# An antibody against a Neisseria calcium-binding protein

The surface this antibody covers is mostly loops, rich in lysines and acidic residues, with a little strand and helix alongside. It belongs to a calcium-binding protein from Neisseria, and the sequence here may be just one domain of it.

Target: QQGSEQNDYLYAYAEGSTLDGLGGNDTLNGDKGNDTLNGGSGNDTLNGNNGNDVLNGGEGNDNLNGNSGDDTLDGGIGNDYLIGGEGRDTYIFVKGHGRDTVSNYDSGSISIDNLLFENAESIHAIFSRSGNDLLVKAFGKDDQVTVQGYFYSENYRHAHFTFADKKLANNEIMNLVV

Starting antibody Fv: VH: QVQLQQSDAELVKPGASVKISCKASGYDITTYFIHWVKQKPEQGLEWIGYIDPDDNTAKYNEKFKGKATLTADKSSSTAYMQLNSLTSEDSAVYFCKMLPFDYWGQGTTLTVSS VL: DIVMTQSQKFMSTSLGNRVSVTCKASQNVDDYVAWFQQKPGQSPKTLIYSATNRNSGVPDRFTGSGSGTDFTLTINNVQSEDLAEYFCQQSVRSPTTFGGGTKLEIK

Here is the predicted structure of the unmutated complex.
Amino acid sequence: QQGSEQNDYLYAYAEGSTLDGLGGNDTLNGDKGNDTLNGGSGNDTLNGNNGNDVLNGGEGNDNLNGNSGDDTLDGGIGNDYLIGGEGRDTYIFVKGHGRDTVSNYDSGSISIDNLLFENAESIHAIFSRSGNDLLVKAFGKDDQVTVQGYFYSENYRHAHFTFADKKLANNEIMNLVV
Amino acid sequence: QVQLQQSDAELVKPGASVKISCKASGYDITTYFIHWVKQKPEQGLEWIGYIDPDDNTAKYNEKFKGKATLTADKSSSTAYMQLNSLTSEDSAVYFCKMLPFDYWGQGTTLTVSS
Amino acid sequence: DIVMTQSQKFMSTSLGNRVSVTCKASQNVDDYVAWFQQKPGQSPKTLIYSATNRNSGVPDRFTGSGSGTDFTLTINNVQSEDLAEYFCQQSVRSPTTFGGGTKLEIK
Repeated sequence: QQGSEQNDYLYAYAEGSTLDGLGGNDTLNGDKGNDTLNGGSGNDTLNGNNGNDVLNGGEGNDNLNGNSGDDTLDGGIGNDYLIGGEGRDTYIFVKGHGRDTVSNYDSGSISIDNLLFENAESIHAIFSRSGNDLLVKAFGKDDQVTVQGYFYSENYRHAHFTFADKKLANNEIMNLVV
Repeated sequence: QVQLQQSDAELVKPGASVKISCKASGYDITTYFIHWVKQKPEQGLEWIGYIDPDDNTAKYNEKFKGKATLTADKSSSTAYMQLNSLTSEDSAVYFCKMLPFDYWGQGTTLTVSS
Repeated sequence: DIVMTQSQKFMSTSLGNRVSVTCKASQNVDDYVAWFQQKPGQSPKTLIYSATNRNSGVPDRFTGSGSGTDFTLTINNVQSEDLAEYFCQQSVRSPTTFGGGTKLEIK
């Protein structure tokens, strides 16, 4: 399914679908199945719902919610809000990703999510604390990930951080906070 | 002294498989990922992927999925790359490399010849 | 994939001269470009990272410049040990990709 350059609502009916909002501020719903949701340009809302979904925000300030299943969330360019939800989720960050926020809460989880900083080396990343949030700058001063509540409780720390050179666990992150 | 020592050159027939090794010394192999790079004289360098030797998880350049399989044995401090269904296009020098530092293996020349 | 193009495969120069090796990216890669030197029979060696920063131990006669899509490695006062192949690499997007290389010769 493909939208227009206007604000669209797109739904995937059963079975895996590809939705493309194009331009405008779109709302994309995967419902069931392993879907691919592309917001395009504009400030989009992407809901994977059930299934193992791929959510690409594109340009603009997007809201991505994987919900259930093992989801892949890429906010793209702009200041995005990313919620993996239940399951093993992967958050993708590349140079130019902007200032994104991750909500990685899971109160009963055996699932470990992954924050992937593509092509960034851990020795150059800066980790800092703002209140209870972890701030990660992996690509210089212009890009930042805020991991909400990271220092509040373990329920916000069911993730590891993957760089090009190594994978960092939470105890390693806490030793690197400046 | 950090060192990555690769296995010797291989001459193989089309359709076969080969497994190239990369033995790490001078550091704990589980500390950093091992990356693999293909070099053909006229096509330059191509990134194949990496392996995390600590848990044997790998990431691949999509171009090499199905062609290459990356593994590691941390008890022997050795990373491996297996190449399947070989054709003449697979003839190249293959390097392993540690990130983030500038340590490379010496290269392994693979020749696929009928 | 981002294509890195080194339009000149061969360059000839004389000792002491200045040469420039160019690299063009198919899209904006900001400053996430590295330059490598590979001497015959050897593994590549990093010269420049982040487009302009010399790696440890690299002589200051090697300089990198550019941003966005157009990048240059300049070798001042070329020495005999600079006879090598030079590659650019982008690391802004996966997969990381390399230029096709430029072989430097002395005439």

All structures and outcomes below are computed by a model that predicts structures, and none has been tested in the laboratory. Antibody residues are marked heavy or light, and numbering runs sequentially along each chain shown. Each design is compared with the baseline, the best one so far.

## CDR-L3 and CDR-H1

What happens with aspartate in place of light Val92 and glutamine in place of light Thr96? The valine rests against target Lys95, and the threonine grazes target Asn119.

Prediction: This design is a much poorer predicted binder, and the model cannot place it reliably. Aspartate might seem a natural partner for lysine, but valine may suit the hydrocarbon part of that side chain better. Either mutation could be responsible.

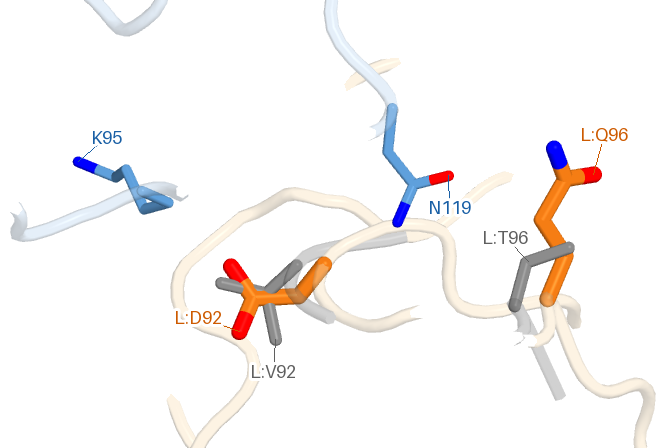
Aspartate in place of light Val92 and glutamine in place of light Thr96 near target Lys95 and Asn119, with old side chains gray, new ones orange and target residues blue. Only one of the repeated predictions is pictured each time, with dashes for its possible hydrogen bonds; a bond that most other predictions lack is treated as absent in the text.

What does leucine in place of heavy Phe33 do? The phenylalanine lies against target Thr162 and the loop from Ala164 to Lys167, and its backbone hydrogen-bonds to that of target Asp165.

Prediction: Predicted affinity falls sharply, and no dependable binding position emerges. Leucine is also hydrophobic, so the loop probably needs the broad, flat shape of the ring.

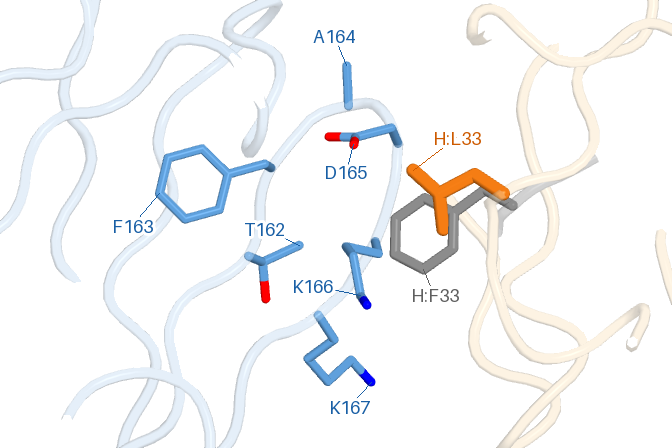
Leucine in place of heavy Phe33, overlaid on the baseline pose beside target Thr162 through Lys167.

How does the design fare with threonine in place of light Ser91, which only brushes target Asn119?

Prediction: Predicted affinity is about the same, and the baseline stays. Threonine makes the same faint contact, so its extra methyl group seems to add little.

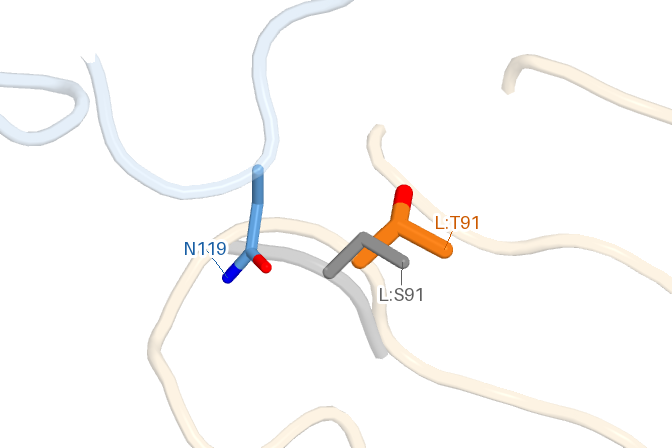
Threonine in place of light Ser91, beside target Asn119.

## Around CDR-H2 and CDR-H3

Heavy Asp55 forms a salt bridge with target Lys167. What follows from phenylalanine in place of Asp55?

Prediction: The mutation is predicted to weaken binding. The new arrangement is uncertain, but the likely cost is the salt bridge, which an uncharged ring cannot make.

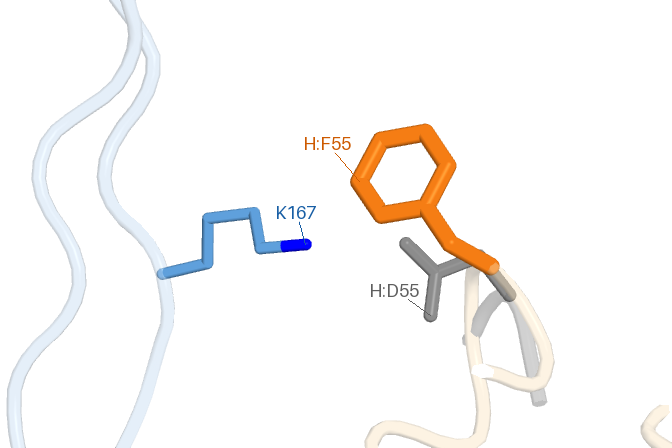
Phenylalanine in place of heavy Asp55, beside target Lys167.

What about tyrosine in place of heavy His35, together with lysine in place of heavy Pro100? The histidine hydrogen-bonds to the backbone of target Ala164, while the proline sits against target Glu121, Ile123 and Asp165.

Prediction: The modelled interface deteriorates greatly, leaving no trustworthy pose. Tyrosine may be too long to preserve the hydrogen bond, and lysine, despite the acidic residues nearby, gives up proline's compact rigidity. Their effects cannot be separated.

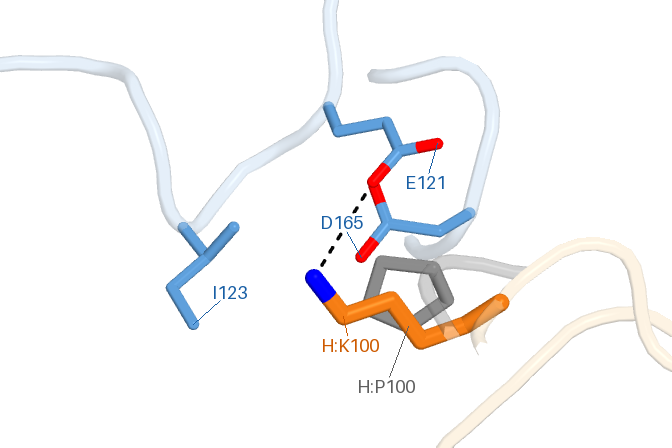
Lysine in place of heavy Pro100, with target Glu121, Ile123 and Asp165.

Heavy Asp52 also forms a salt bridge with target Lys167, and light Ser94 skims target Glu118 and Asn119. What comes of tyrosine in place of heavy Asp52 and glutamate in place of light Ser94?

Prediction: This design is expected to be a far weaker binder, and its position on the target is unresolved. Tyrosine removes a charge that complements the lysine, while glutamate may be repelled by target Glu118. Either or both could explain the loss.

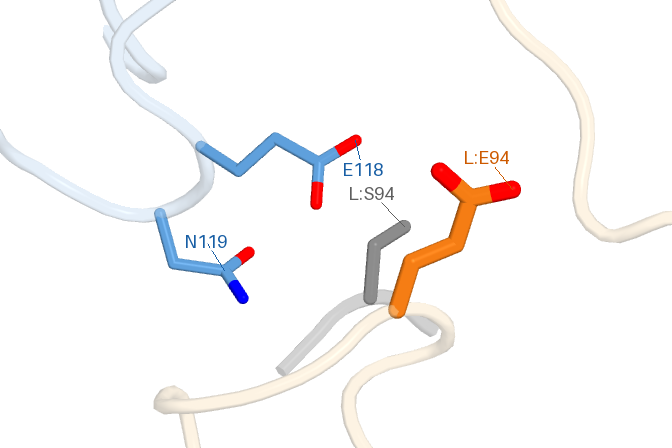
Glutamate in place of light Ser94, overlaid on the baseline pose near target Glu118 and Asn119.

## The light-chain loops and CDR-H1

What is the effect of lysine in place of heavy Thr31 and glycine in place of light Tyr32? The threonine has only glancing contact with target Asp165 and Lys166. The tyrosine leans on target Lys95 and Phe139 and hydrogen-bonds to the latter's backbone.

Prediction: Predicted affinity rises, and both mutations enter the baseline. Heavy Lys31 stays as peripheral as the threonine, and light Gly32 scarcely reaches target Lys95. Nearby, however, light Asp31 gains a salt bridge with target Lys95 and light Ser91 settles against target Asn119, although light Arg93 loses its backbone hydrogen bond to that asparagine. Removing the bulky ring may let the light chain sit differently, but neither mutation can be credited alone.

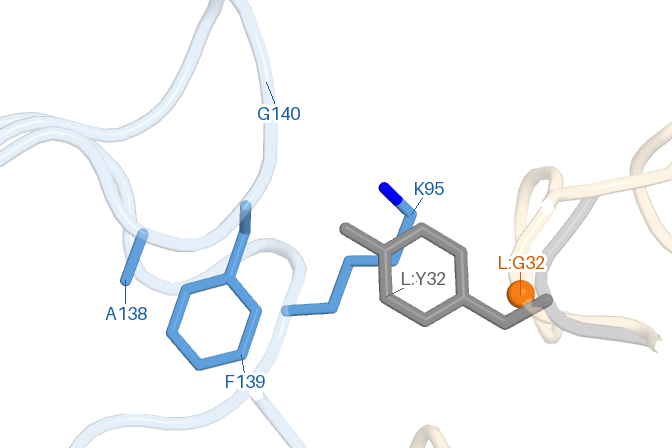
Glycine in place of light Tyr32, with target Lys95, Ala138, Phe139 and Gly140.

In this baseline, light Arg93 makes only slight contact with target Val94 and Asn119. How does proline in place of Arg93 compare?

Prediction: The modelled interface improves, and the proline is carried forward. The backbones of light Pro93 and light Val92 now hydrogen-bond to target Asn119. Proline restricts backbone rotation, so it plausibly holds CDR-L3 in a shape that suits the asparagine.

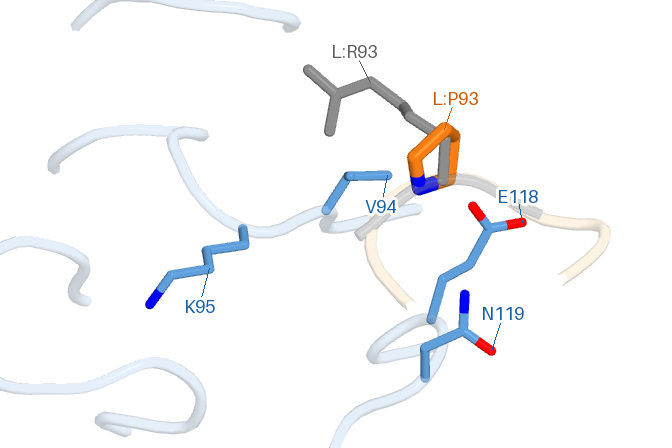
Proline in place of light Arg93, with target Val94, Lys95, Glu118 and Asn119.

What happens with tryptophan in place of heavy Phe33, which still covers target Thr162 and Ala164 through Lys167?

Prediction: Predicted affinity drops steeply, and the model finds no convincing placement. Tryptophan is aromatic but larger and may not fit. Taken with the leucine result, this suggests that both size and shape matter here.

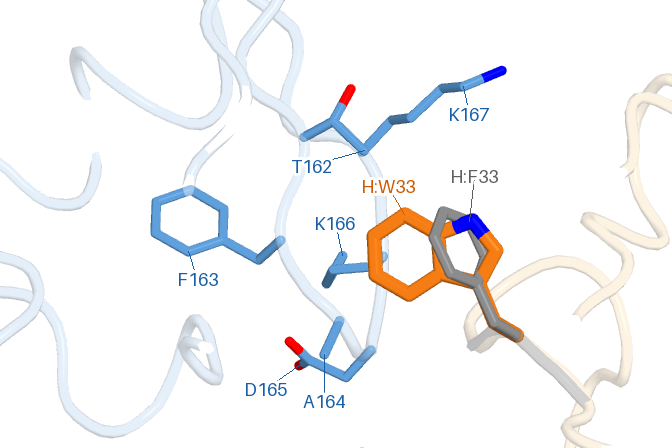
Tryptophan in place of heavy Phe33, overlaid on the baseline pose beside target Thr162 through Lys167.

Light Asp30 lies against target Lys95. What does alanine in place of Asp30 do?

Prediction: Predicted binding is essentially unchanged, so the baseline keeps aspartate. Alanine still meets target Lys95, and light Tyr49 gains contact with target His124. The negative charge at this position appears dispensable.

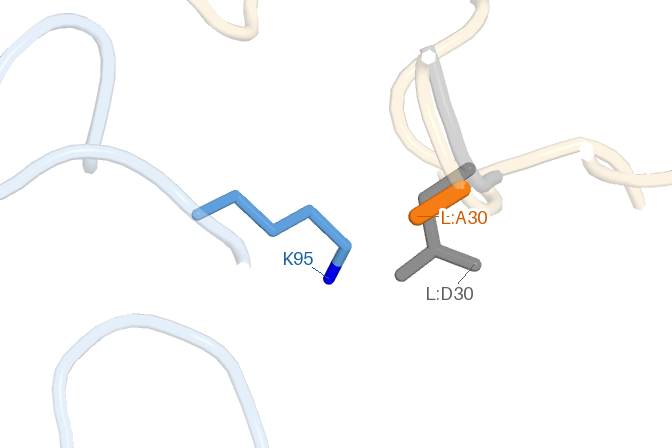
Alanine in place of light Asp30, beside target Lys95.

And what of histidine in place of light Asp30, at that same contact with target Lys95?

Prediction: This design is a better predicted binder and becomes the baseline. Histidine keeps the contact with the lysine and also reaches target Gly96. Since removing the charge with alanine makes little difference, the benefit probably comes from the ring covering more of the loop.

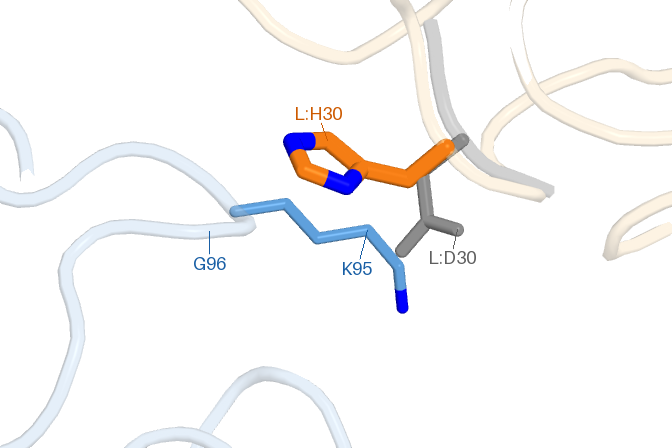
Histidine in place of light Asp30, with target Lys95 and Gly96.

## Target Asn119 and the Asp165 loop

How does the interface respond to tryptophan in place of light Thr96, which just grazes target Asn119?

Prediction: The design is expected to be a weaker binder and is set aside. Yet tryptophan hydrogen-bonds to target Asn119, as now do light Ser94 and the backbone of light Ser91. These contacts do not explain the decline, and they show that added hydrogen bonds need not raise predicted affinity.

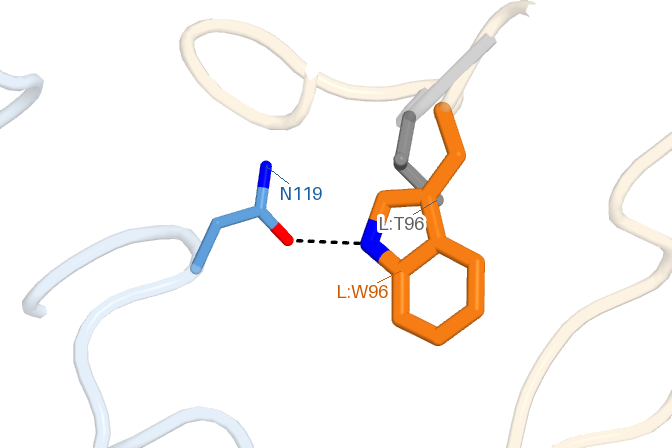
Tryptophan in place of light Thr96, beside target Asn119.

What results from isoleucine in place of heavy Phe33 and glutamine in place of light Ser91? The phenylalanine spans target Thr162 and Ala164 through Lys167, and the serine rests on target Asn119.

Prediction: The pair is predicted to weaken binding greatly. Isoleucine keeps the backbone hydrogen bond with target Asp165 but loses the packing against Thr162 and Lys167, while glutamine only brushes target Glu118 and Asn119. Heavy Tyr32 comes away from target Asp165 and light Pro93 loses its hydrogen bond, though light Tyr49 picks up target His124. Both chains seem to fit less closely, and each mutation's share is unknown.

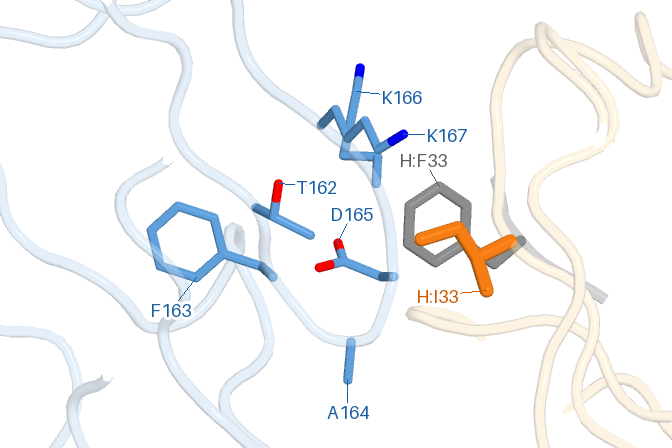
Isoleucine in place of heavy Phe33, with target Thr162 through Lys167.

What about glutamine in place of heavy Phe33 and glutamate in place of heavy Leu99? The leucine touches target Ala164 and Asp165, on the same loop that the phenylalanine covers.

Prediction: This is a far poorer predicted binder, with no reliable pose, and the baseline stands. Polar side chains probably replace the nonpolar packing poorly, and glutamate may also repel target Asp165, though neither mutation is tested alone.

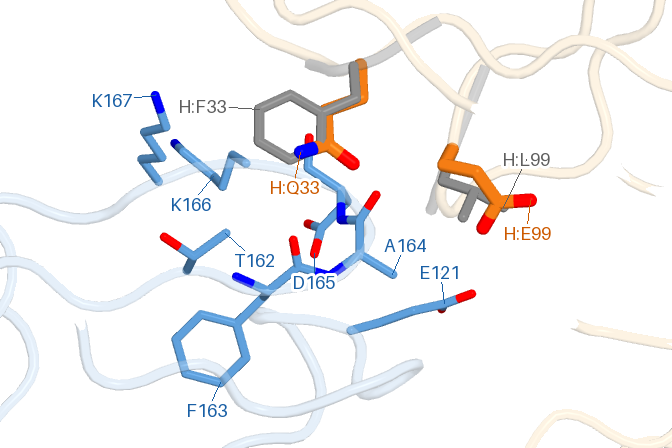
Glutamine in place of heavy Phe33 and glutamate in place of heavy Leu99, overlaid on the baseline pose with target Glu121 and Thr162 through Lys167.

## The whole interface

The best design has lysine in place of heavy Thr31, histidine in place of light Asp30, glycine in place of light Tyr32 and proline in place of light Arg93. It is a much better predicted binder than the starting antibody, and its interface is modelled with confidence.

Final antibody Fv: VH: QVQLQQSDAELVKPGASVKISCKASGYDITKYFIHWVKQKPEQGLEWIGYIDPDDNTAKYNEKFKGKATLTADKSSSTAYMQLNSLTSEDSAVYFCKMLPFDYWGQGTTLTVSS VL: DIVMTQSQKFMSTSLGNRVSVTCKASQNVHDGVAWFQQKPGQSPKTLIYSATNRNSGVPDRFTGSGSGTDFTLTINNVQSEDLAEYFCQQSVPSPTTFGGGTKLEIK

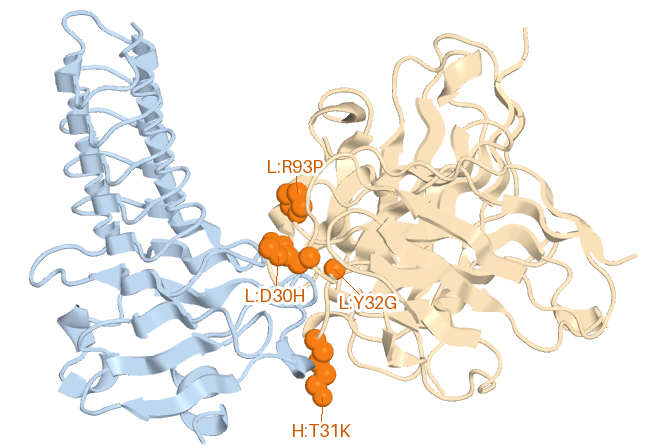
The final complex, with the target pale blue, the antibody pale orange and side chains that differ from the start as orange spheres.

What does this target want from a binder?

The predictions favor preserving the heavy-chain core. Heavy Phe33 covers the target loop from Ala164 to Lys167, supported by aromatic Tyr32, nonpolar Leu99 and Pro100, and hydrogen-bonding His35. Heavy Asp52, Asp55 and Thr57 offer acidic and polar partners to target Lys167, while heavy Lys59 pairs with target Glu118.

On the light chain, they favor His30 against target Lys95 and Gly96, with light Asp31 supplying the salt bridge, which appears when light Gly32 and heavy Lys31 arrive together. They also favor light Pro93, in a loop whose backbone hydrogen-bonds to target Glu118 and Asn119.

They argue against replacing heavy Phe33, trading heavy Asp55 for a hydrophobic ring, or putting tryptophan at light position 96. New acidic side chains near target Glu118 or Asp165 also look unfavorable, although that evidence comes only from paired mutations.